# Mutations in a minibinder against PtsN

The target is the phosphotransferase IIA-like nitrogen-regulatory protein PtsN from Phyllobacterium.

Target sequence: MKLADYIKPENVIPNLDVSSKTQVLQAMSASASQLAAVPADTILNALLKRENLGSTGVGQGVALPLTRIAGISRPVAMIARLKQPIDFESIDGKQVDIVFLSLTPDEEPNKHLNVLACVSRKLRAPGVLDQMRAAKDAASLYSCFIEEL

Starting binder sequence: SKKVDRKVDRVVDWMFKHYNEDEIAENLPSIIFFALLFVSDLTGDNDDDDLEVLEKASKKAQKKVKKIRKEKNQ

This is the structural model for those sequences.
């Protein structure tokens, strides 16, 4: 599995200064818009619609906003580490400081499940979240996430 | 394997317990991924087979969505 095929160093925000769930999604939608060549409002609205079904805050300080987007031919992913933890309505009641955003092509979205399997593996690997929180810069944060084995 | 198939059934069951067929159809990658994470935490299972579980559960959920929609249109 090659996360490096889906996340590049420019897709990493090491110190995102936001104070609310909506501000996180707004800031990451703006950045993802440039990468995906899709209007930022289109991305933001899709992410908010998904959040209305239930928070994507999965616990342990991590949120995984994830939606289908028309107009892209491959998944787009971004990682943000937040400057300060925020309330994301996570299922464990803890604040979130790591956000993994994923946009999936609307056409044949199930062909891109390998990215999600890799993300699941990373989020559950011992020490990975601690290393990401301790990373000094975007390059280090990126390396923590894409390193395997 | 039988362990993968049991986990697939748990993932699909979780999805339809929490969401209706239209929500699932519109949000399949997201909902199935979250179902996987929740089922995995409950079982403590190894994540080596996550891709196979996601792929099989996706196919099974899509078949179930089609069946429910067909029954509602009759």
């Amino acid at each position: 599995m090659k996360l490096a095929d889906y996340i590049k160093p420019e897709n990493v925000i090491p110190n995102l200064d936001v104070s609310s769930k909506t501000q996180v999604l707004q800031a990451m939608s703006a950045s993802a818009s440039q990468l995906a060549a899709v209007p930022a409002d289109t991305i933001l609205n899709a992410l908010l619609k998904r959040e209305n079904l239930g928070s994507t805050g999965v616990g342990q300080g991590v949120a995984l906003p994830l939606t289908r987007i028309a107009g892209i031919s491959r998944p787009v992913a971004m990682i943000a580490r937040l400057k300060q933890p925020i309330d994301f309505e996570s299922i464990d009641g803890k604040q979130v400081d790591i956000v993994f955003l994923s946009l999936t092509p609307d056409e044949e979205p199930n062909k891109h499940l390998n990215v999600l399997a890799c993300v699941s593996r990373k989020l559950r690997a011992p020490g990975v979240l601690d290393q990401m929180r301790a990373a000094k810069d975007a390059a280090s944060l990126y390396s923590c996430f894409i390193e395997e084995l | 394997s039988k362990k993968v198939d049991r986990k697939v059934d748990r993932v699909v069951d979780w999805m339809f317990k929490h969401y209706n067929e239209d929500e699932i159809a519109e949000n399949l990658p997201s909902i199935i991924f979250f179902a996987l994470l929740f089922v995995s935490d409950l079982t403590g299972d190894n994540d080596d087979d996550d891709l196979e579980v996601l792929e099989k559960a996706s196919k099974k959920a899509q078949k179930k969505v089609k069946k429910i929609r067909k029954e509602k249109n009759q």

All structures and binding outcomes here come from computation rather than measurement.

## D41->S

The first mutant carries D41->S, and the modelled interface is essentially unchanged. Neither aspartate nor serine makes a steady target contact from this spot on binder helix 3, which probably explains why the charge can go. The starting design remains the running best.

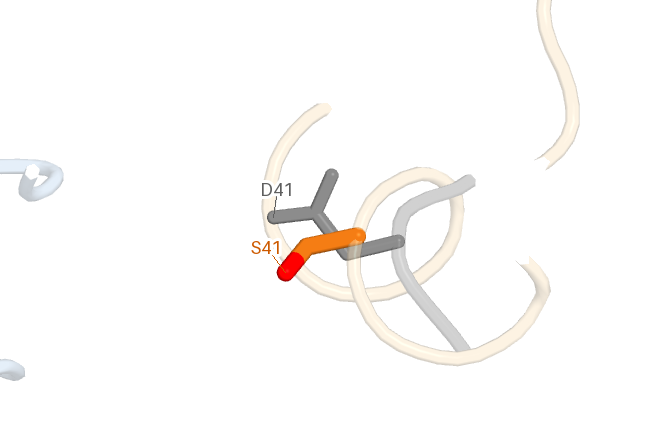
D41->S, with the old side chain gray and the new one orange; target residues, blue in close-ups, are too distant to be drawn here. In every panel, a dashed line is a polar contact in that particular model; the text follows the consensus of the predictions, so the two can differ.

## A25->E and S30->T

With A25->E and S30->T together, the modelled interface deteriorates sharply. In the running best, binder A25 in helix 2 hydrogen-bonds through its backbone to target R68, while S30 in helix 3 hydrogen-bonds to target R50 and rests against L66. The mutant cannot be placed reliably. Threonine's extra methyl may crowd the serine site, but the two mutations cannot be separated.

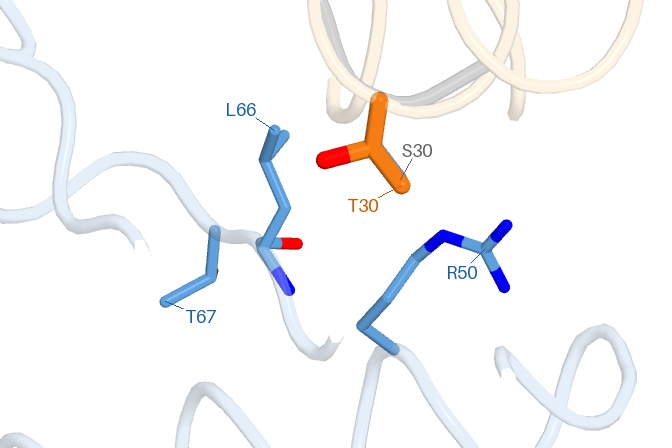
S30->T, overlaid on the starting design's pose, with target R50, L66 and T67.

## A25->E and F33->G

Pairing A25->E with F33->G is expected to hurt badly, and no dependable binding mode emerges. Binder F33, in helix 3, normally lays its ring against target L64, L116, V119 and S120. Glycine would leave that largely hydrophobic patch uncovered and loosen the helix, although A25->E may contribute too.

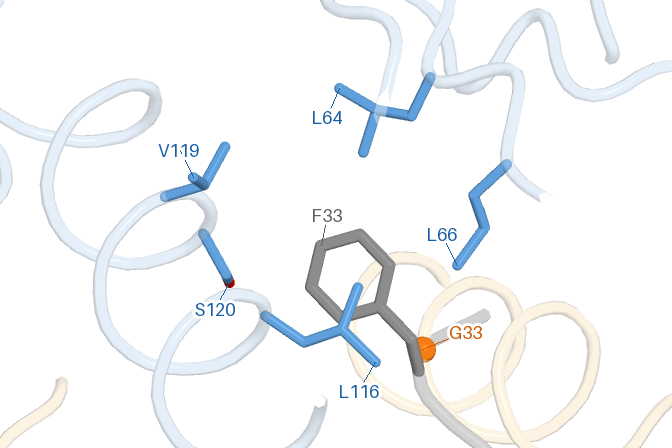
F33->G beside target L64, L66, L116, V119 and S120.

## F33->G and D47->E

When F33->G comes with D47->E, the modelled interface again deteriorates severely, leaving the binder's position uncertain. Binder D47 is a loop residue that only grazes target R121 and R124, and glutamate preserves its charge. The missing ring, shared with the previous mutant, is the likelier cause, though it is never removed alone.

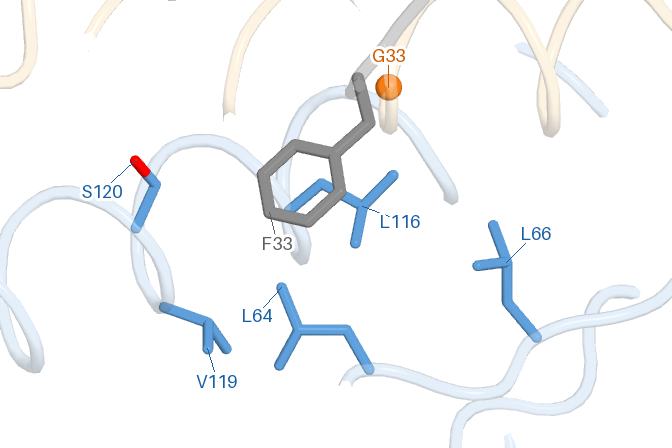
F33->G, shown with target L64, L66, L116, V119 and S120.

## E55->D

E55->D is expected to hurt a great deal. Binder E55, in helix 4, makes only glancing contact with target L113, so the contacts do not explain why the mutant lacks a convincing pose. Aspartate is a poorer helix former than glutamate and might unsettle this helix.

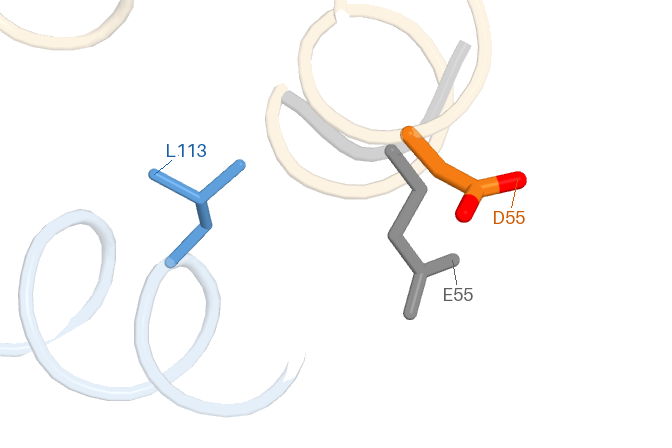
E55->D next to target L113.

## E26->K and L28->F

The modelled interface deteriorates greatly with E26->K and L28->F. Binder E26 in helix 2 makes a backbone hydrogen bond to target R68, and L28 in helix 3 just brushes target N110. Lysine could be repelled by the arginine, or phenylalanine could be too bulky, but without a trustworthy mutant complex both remain guesses.

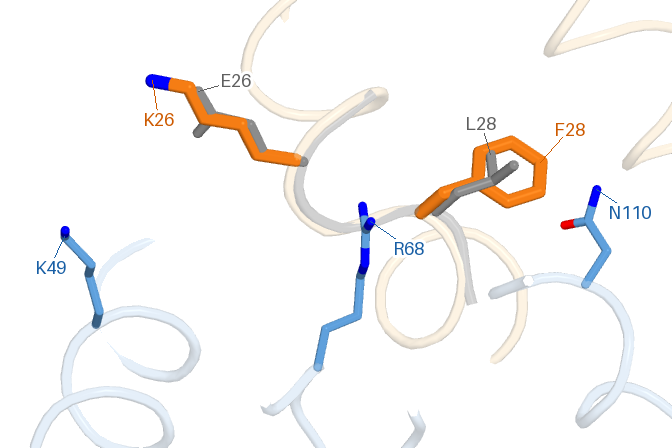
E26->K and L28->F with target K49, R68 and N110.

## F38->I

With F38->I, the modelled interface improves greatly, and this mutant becomes the running best. On binder helix 3, the phenylalanine lies against target I91, whereas isoleucine reaches both V58 and I91. Binder F34 also gains contact with target G57 and I91, and binder N27 with target R50. The smaller, branched side chain seems to let the helix settle closer to these target loops while keeping the contact hydrophobic.

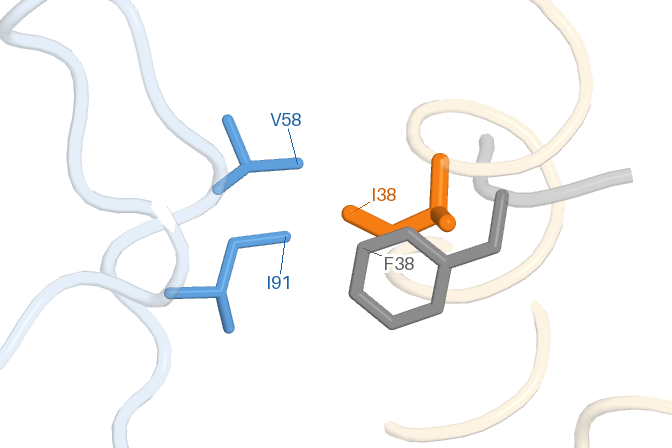
F38->I with target V58 and I91.

## E26->N

E26->N, added to the F38->I design, is expected to make little difference and is not kept. The backbone hydrogen bond from binder position 26 to target R68 fades to a marginal contact, suggesting that this bond is dispensable.

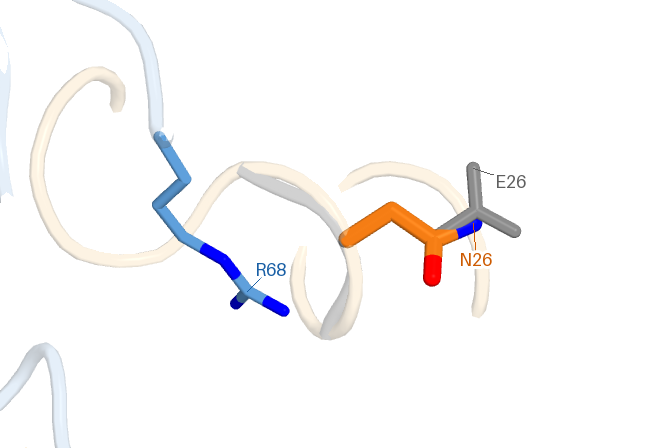
E26->N beside target R68.

## N27->E and L37->V

Combining N27->E and L37->V leaves the modelled interface about level, so the running best stands. In a binder loop, E27 keeps the contact with target R50 and adds L53 and a hydrogen bond to T67, while binder E26 gains a salt bridge to target K49. In helix 3, valine retains target V58 and L64 but falls short of S120 and R124, and binder L51 loses target A117. Gains and losses may cancel.

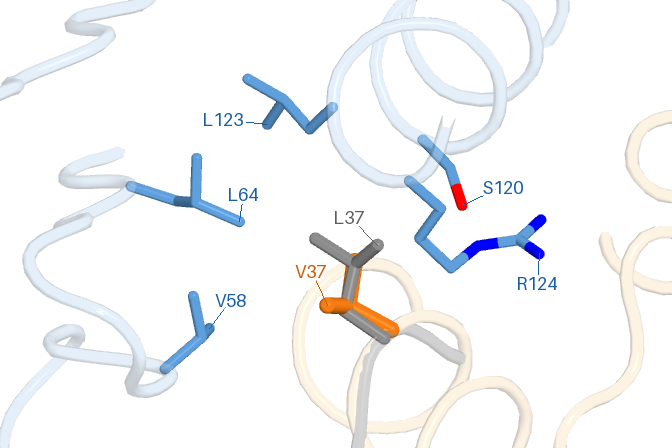
L37->V among target V58, L64, S120, L123 and R124.

## F33->W

F33->W is expected to hurt. Tryptophan keeps target L64, L116 and V119, loses S120, adds L66 and F100, and hydrogen-bonds to the backbone of L116. Nearby, however, binder F34 loses target G57, and binder L37 loses target L64 and R124. The larger ring may make its own contacts at the price of displacing the rest of helix 3.

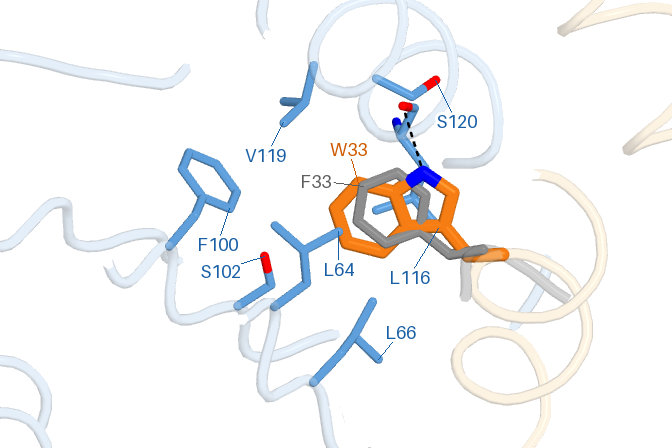
F33->W with target residues including L64, L66, F100, L116 and V119.

## L28->P and D48->I

L28->P with D48->I makes the modelled interface deteriorate markedly. Binder L28 sits against target N110 in the running best, but proline hardly reaches it, and isoleucine at loop position 48 gives up a faint contact with target R121. Binder A25 also loses its bond to target R68, and binder N27 and S30 stop packing against target R50. Proline may distort the start of helix 3, though losing an acid near the target's arginines could also matter.

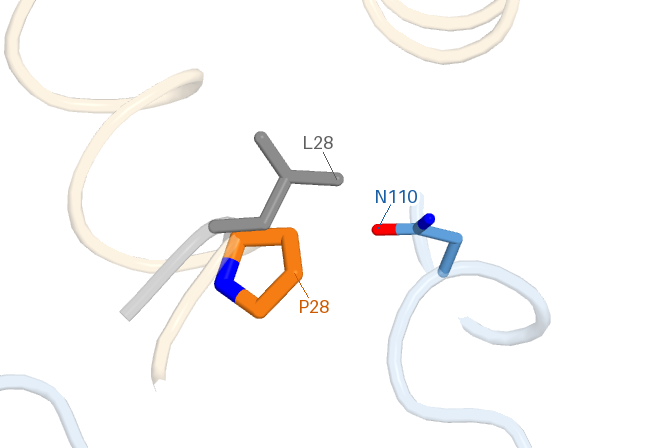
L28->P next to target N110.

## D50->Q

On its own, D50->Q is expected to hurt severely. Binder D50 in helix 4 lies against target A117 and R121, hydrogen-bonds to S120 and forms a salt bridge with R124. Glutamine is longer and neutral, and the mutant has no well-defined placement. This basic part of the target appears to favor a short, acidic side chain.

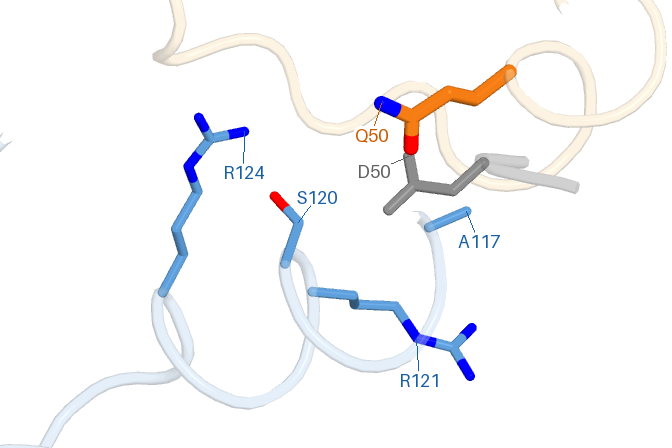
D50->Q with target A117, S120, R121 and R124.

## F33->Y

The modelled interface deteriorates drastically with F33->Y, and no reliable complex is predicted. Tyrosine adds only a hydroxyl, but binder F33 sits among target L64, L116 and V119, where that group would plausibly lack room or a hydrogen-bonding partner. Together with the tryptophan result, this suggests that being aromatic is not enough.

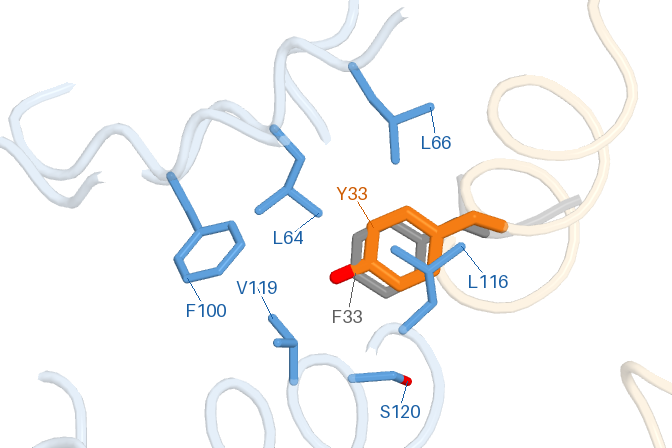
F33->Y among target L64, L66, F100, L116, V119 and S120.

## N46->H and S58->E

Together, N46->H and S58->E are expected to hurt heavily. In the running best, binder loop residue N46 skims target R124 and P126, and S58 in helix 4 skims target N110 and L113. Such light contacts do not explain why the mutant's docking becomes uncertain, and neither mutation can be singled out.

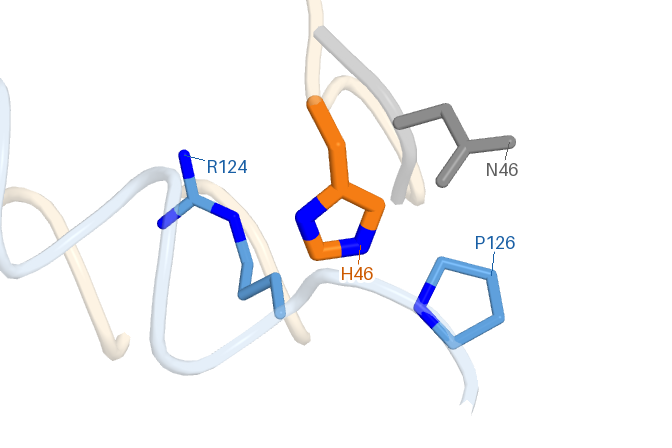
N46->H near target R124 and P126.

## L51->M

With L51->M, the modelled interface deteriorates. From binder helix 4, both side chains meet target L113, N114 and A117, so the contacts offer no clear reason. Branched leucine may simply fit this helical surface better than the more flexible methionine.

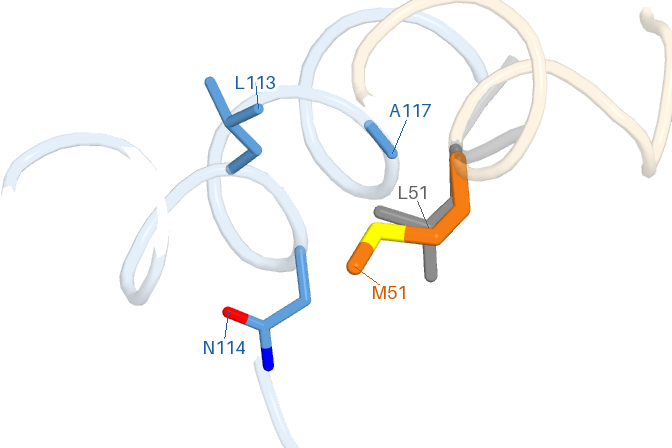
L51->M against target L113, N114 and A117.

## P29->Y

P29->Y is expected neither to help nor to hurt appreciably, and is not carried forward. Near the start of binder helix 3, proline contacts target R68 and P109, while tyrosine contacts P109, H112 and L113. Hydrogen bonds from binder A25 to target R68 and from binder S30 to the target L66 backbone disappear, perhaps offsetting the new packing.

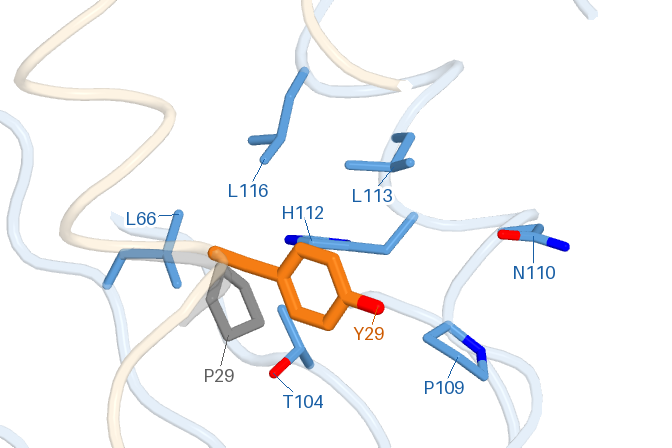
P29->Y with target residues including P109, H112 and L113.

## P29->L

The modelled interface improves with P29->L, which joins F38->I in the running best. Leucine gives up target R68 but keeps P109 and extends to T104, H112, L113 and L116. Binder Q62 gains a hydrogen bond to target N110, while binder A25 loses its bond to target R68. Leucine apparently fills this partly hydrophobic site better than proline and, unlike tyrosine, spares binder S30's bond to the target backbone.

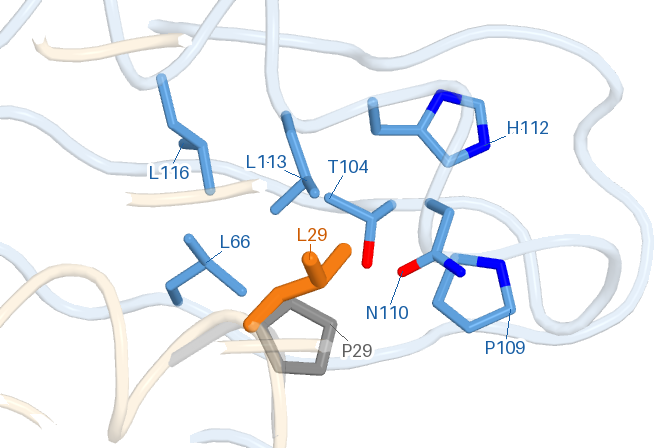
P29->L with target residues including T104, P109, H112, L113 and L116.

## F34->Q and L37->F

F34->Q and L37->F, both in binder helix 3, are together expected to help, and both are kept. F34 lies against target T56, G57, V58 and I91; glutamine keeps V58 and hydrogen-bonds to R50 and the backbone of S55. F37 covers the same target residues as leucine (V58, L64, S120 and R124) with a broader side chain.

Elsewhere, binder Y19 gains target R50, binder L29 gains target L66, and binder S40 makes a backbone hydrogen bond to target R124. Binder K7 no longer holds its positive charge near that arginine, though binder F33 loses target S120 and binder L42 loses target Q60. An amide may suit the loop's polar backbone while the ring supplies packing nearby, but neither mutation can be credited alone.

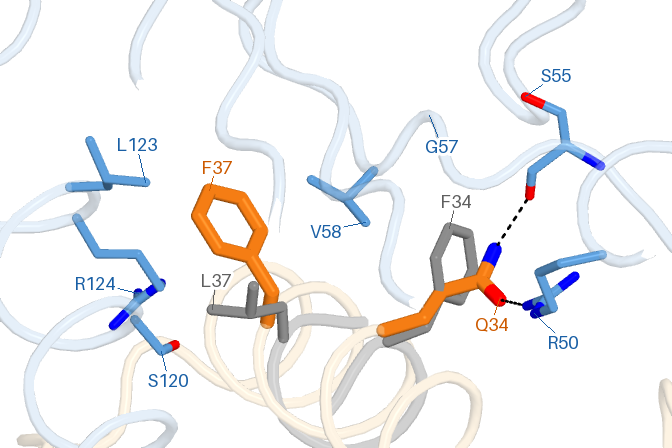
F34->Q and L37->F with target residues including R50, S55, V58, S120 and R124.

## The design with P29->L, F34->Q, L37->F and F38->I

The best design overall carries these four mutations, all in helix 3. Its interface is predicted with confidence and is greatly improved over that of the start.

Final binder sequence: SKKVDRKVDRVVDWMFKHYNEDEIAENLLSIIFQALFIVSDLTGDNDDDDLEVLEKASKKAQKKVKKIRKEKNQ

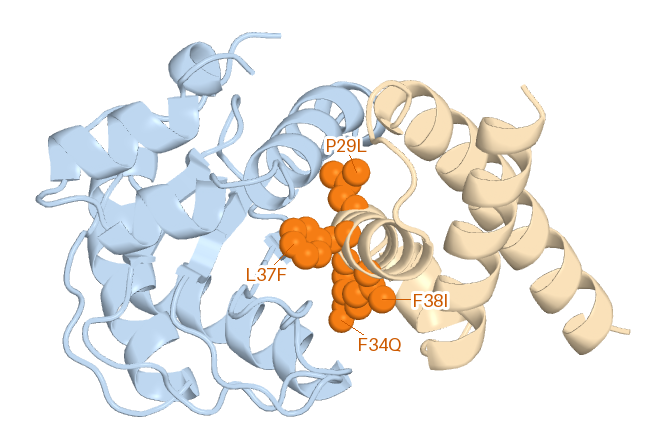
The whole final complex, with the target pale blue, the binder pale orange and side chains that differ from the start as orange spheres.

## What PtsN wants from a binder

The predictions favor a binder helix 3 whose hydrophobic side chains are closely matched in size to the target surface. That means leucine at 29 against target P109, L113 and L116, phenylalanine at 33 against L64, L116 and V119, and isoleucine at 38 against V58 and I91. Glutamine at 34 and phenylalanine at 37 are favored as a pair, with binder Q34 and S30 hydrogen-bonding to target R50 and nearby backbone.

On binder helix 4, L51 and L54 cover the target helix around L113, and leucine is preferred to methionine at 51. Acidic binder residues D41, D47 and D48 complement target R121 and R124 in the final model. Aspartate is also strongly preferred to glutamine at 50, although D50 is not among the final model's main contacts.

The predictions argue against tyrosine or tryptophan at binder position 33, probably against glycine there too, and against aspartate at 55. Double mutants involving binder positions 25, 28, 30, 46, 48 or 58 fare poorly, though individual blame is unresolved. Extra contacts at one position seem to pay off mainly when the neighboring residues stay well seated.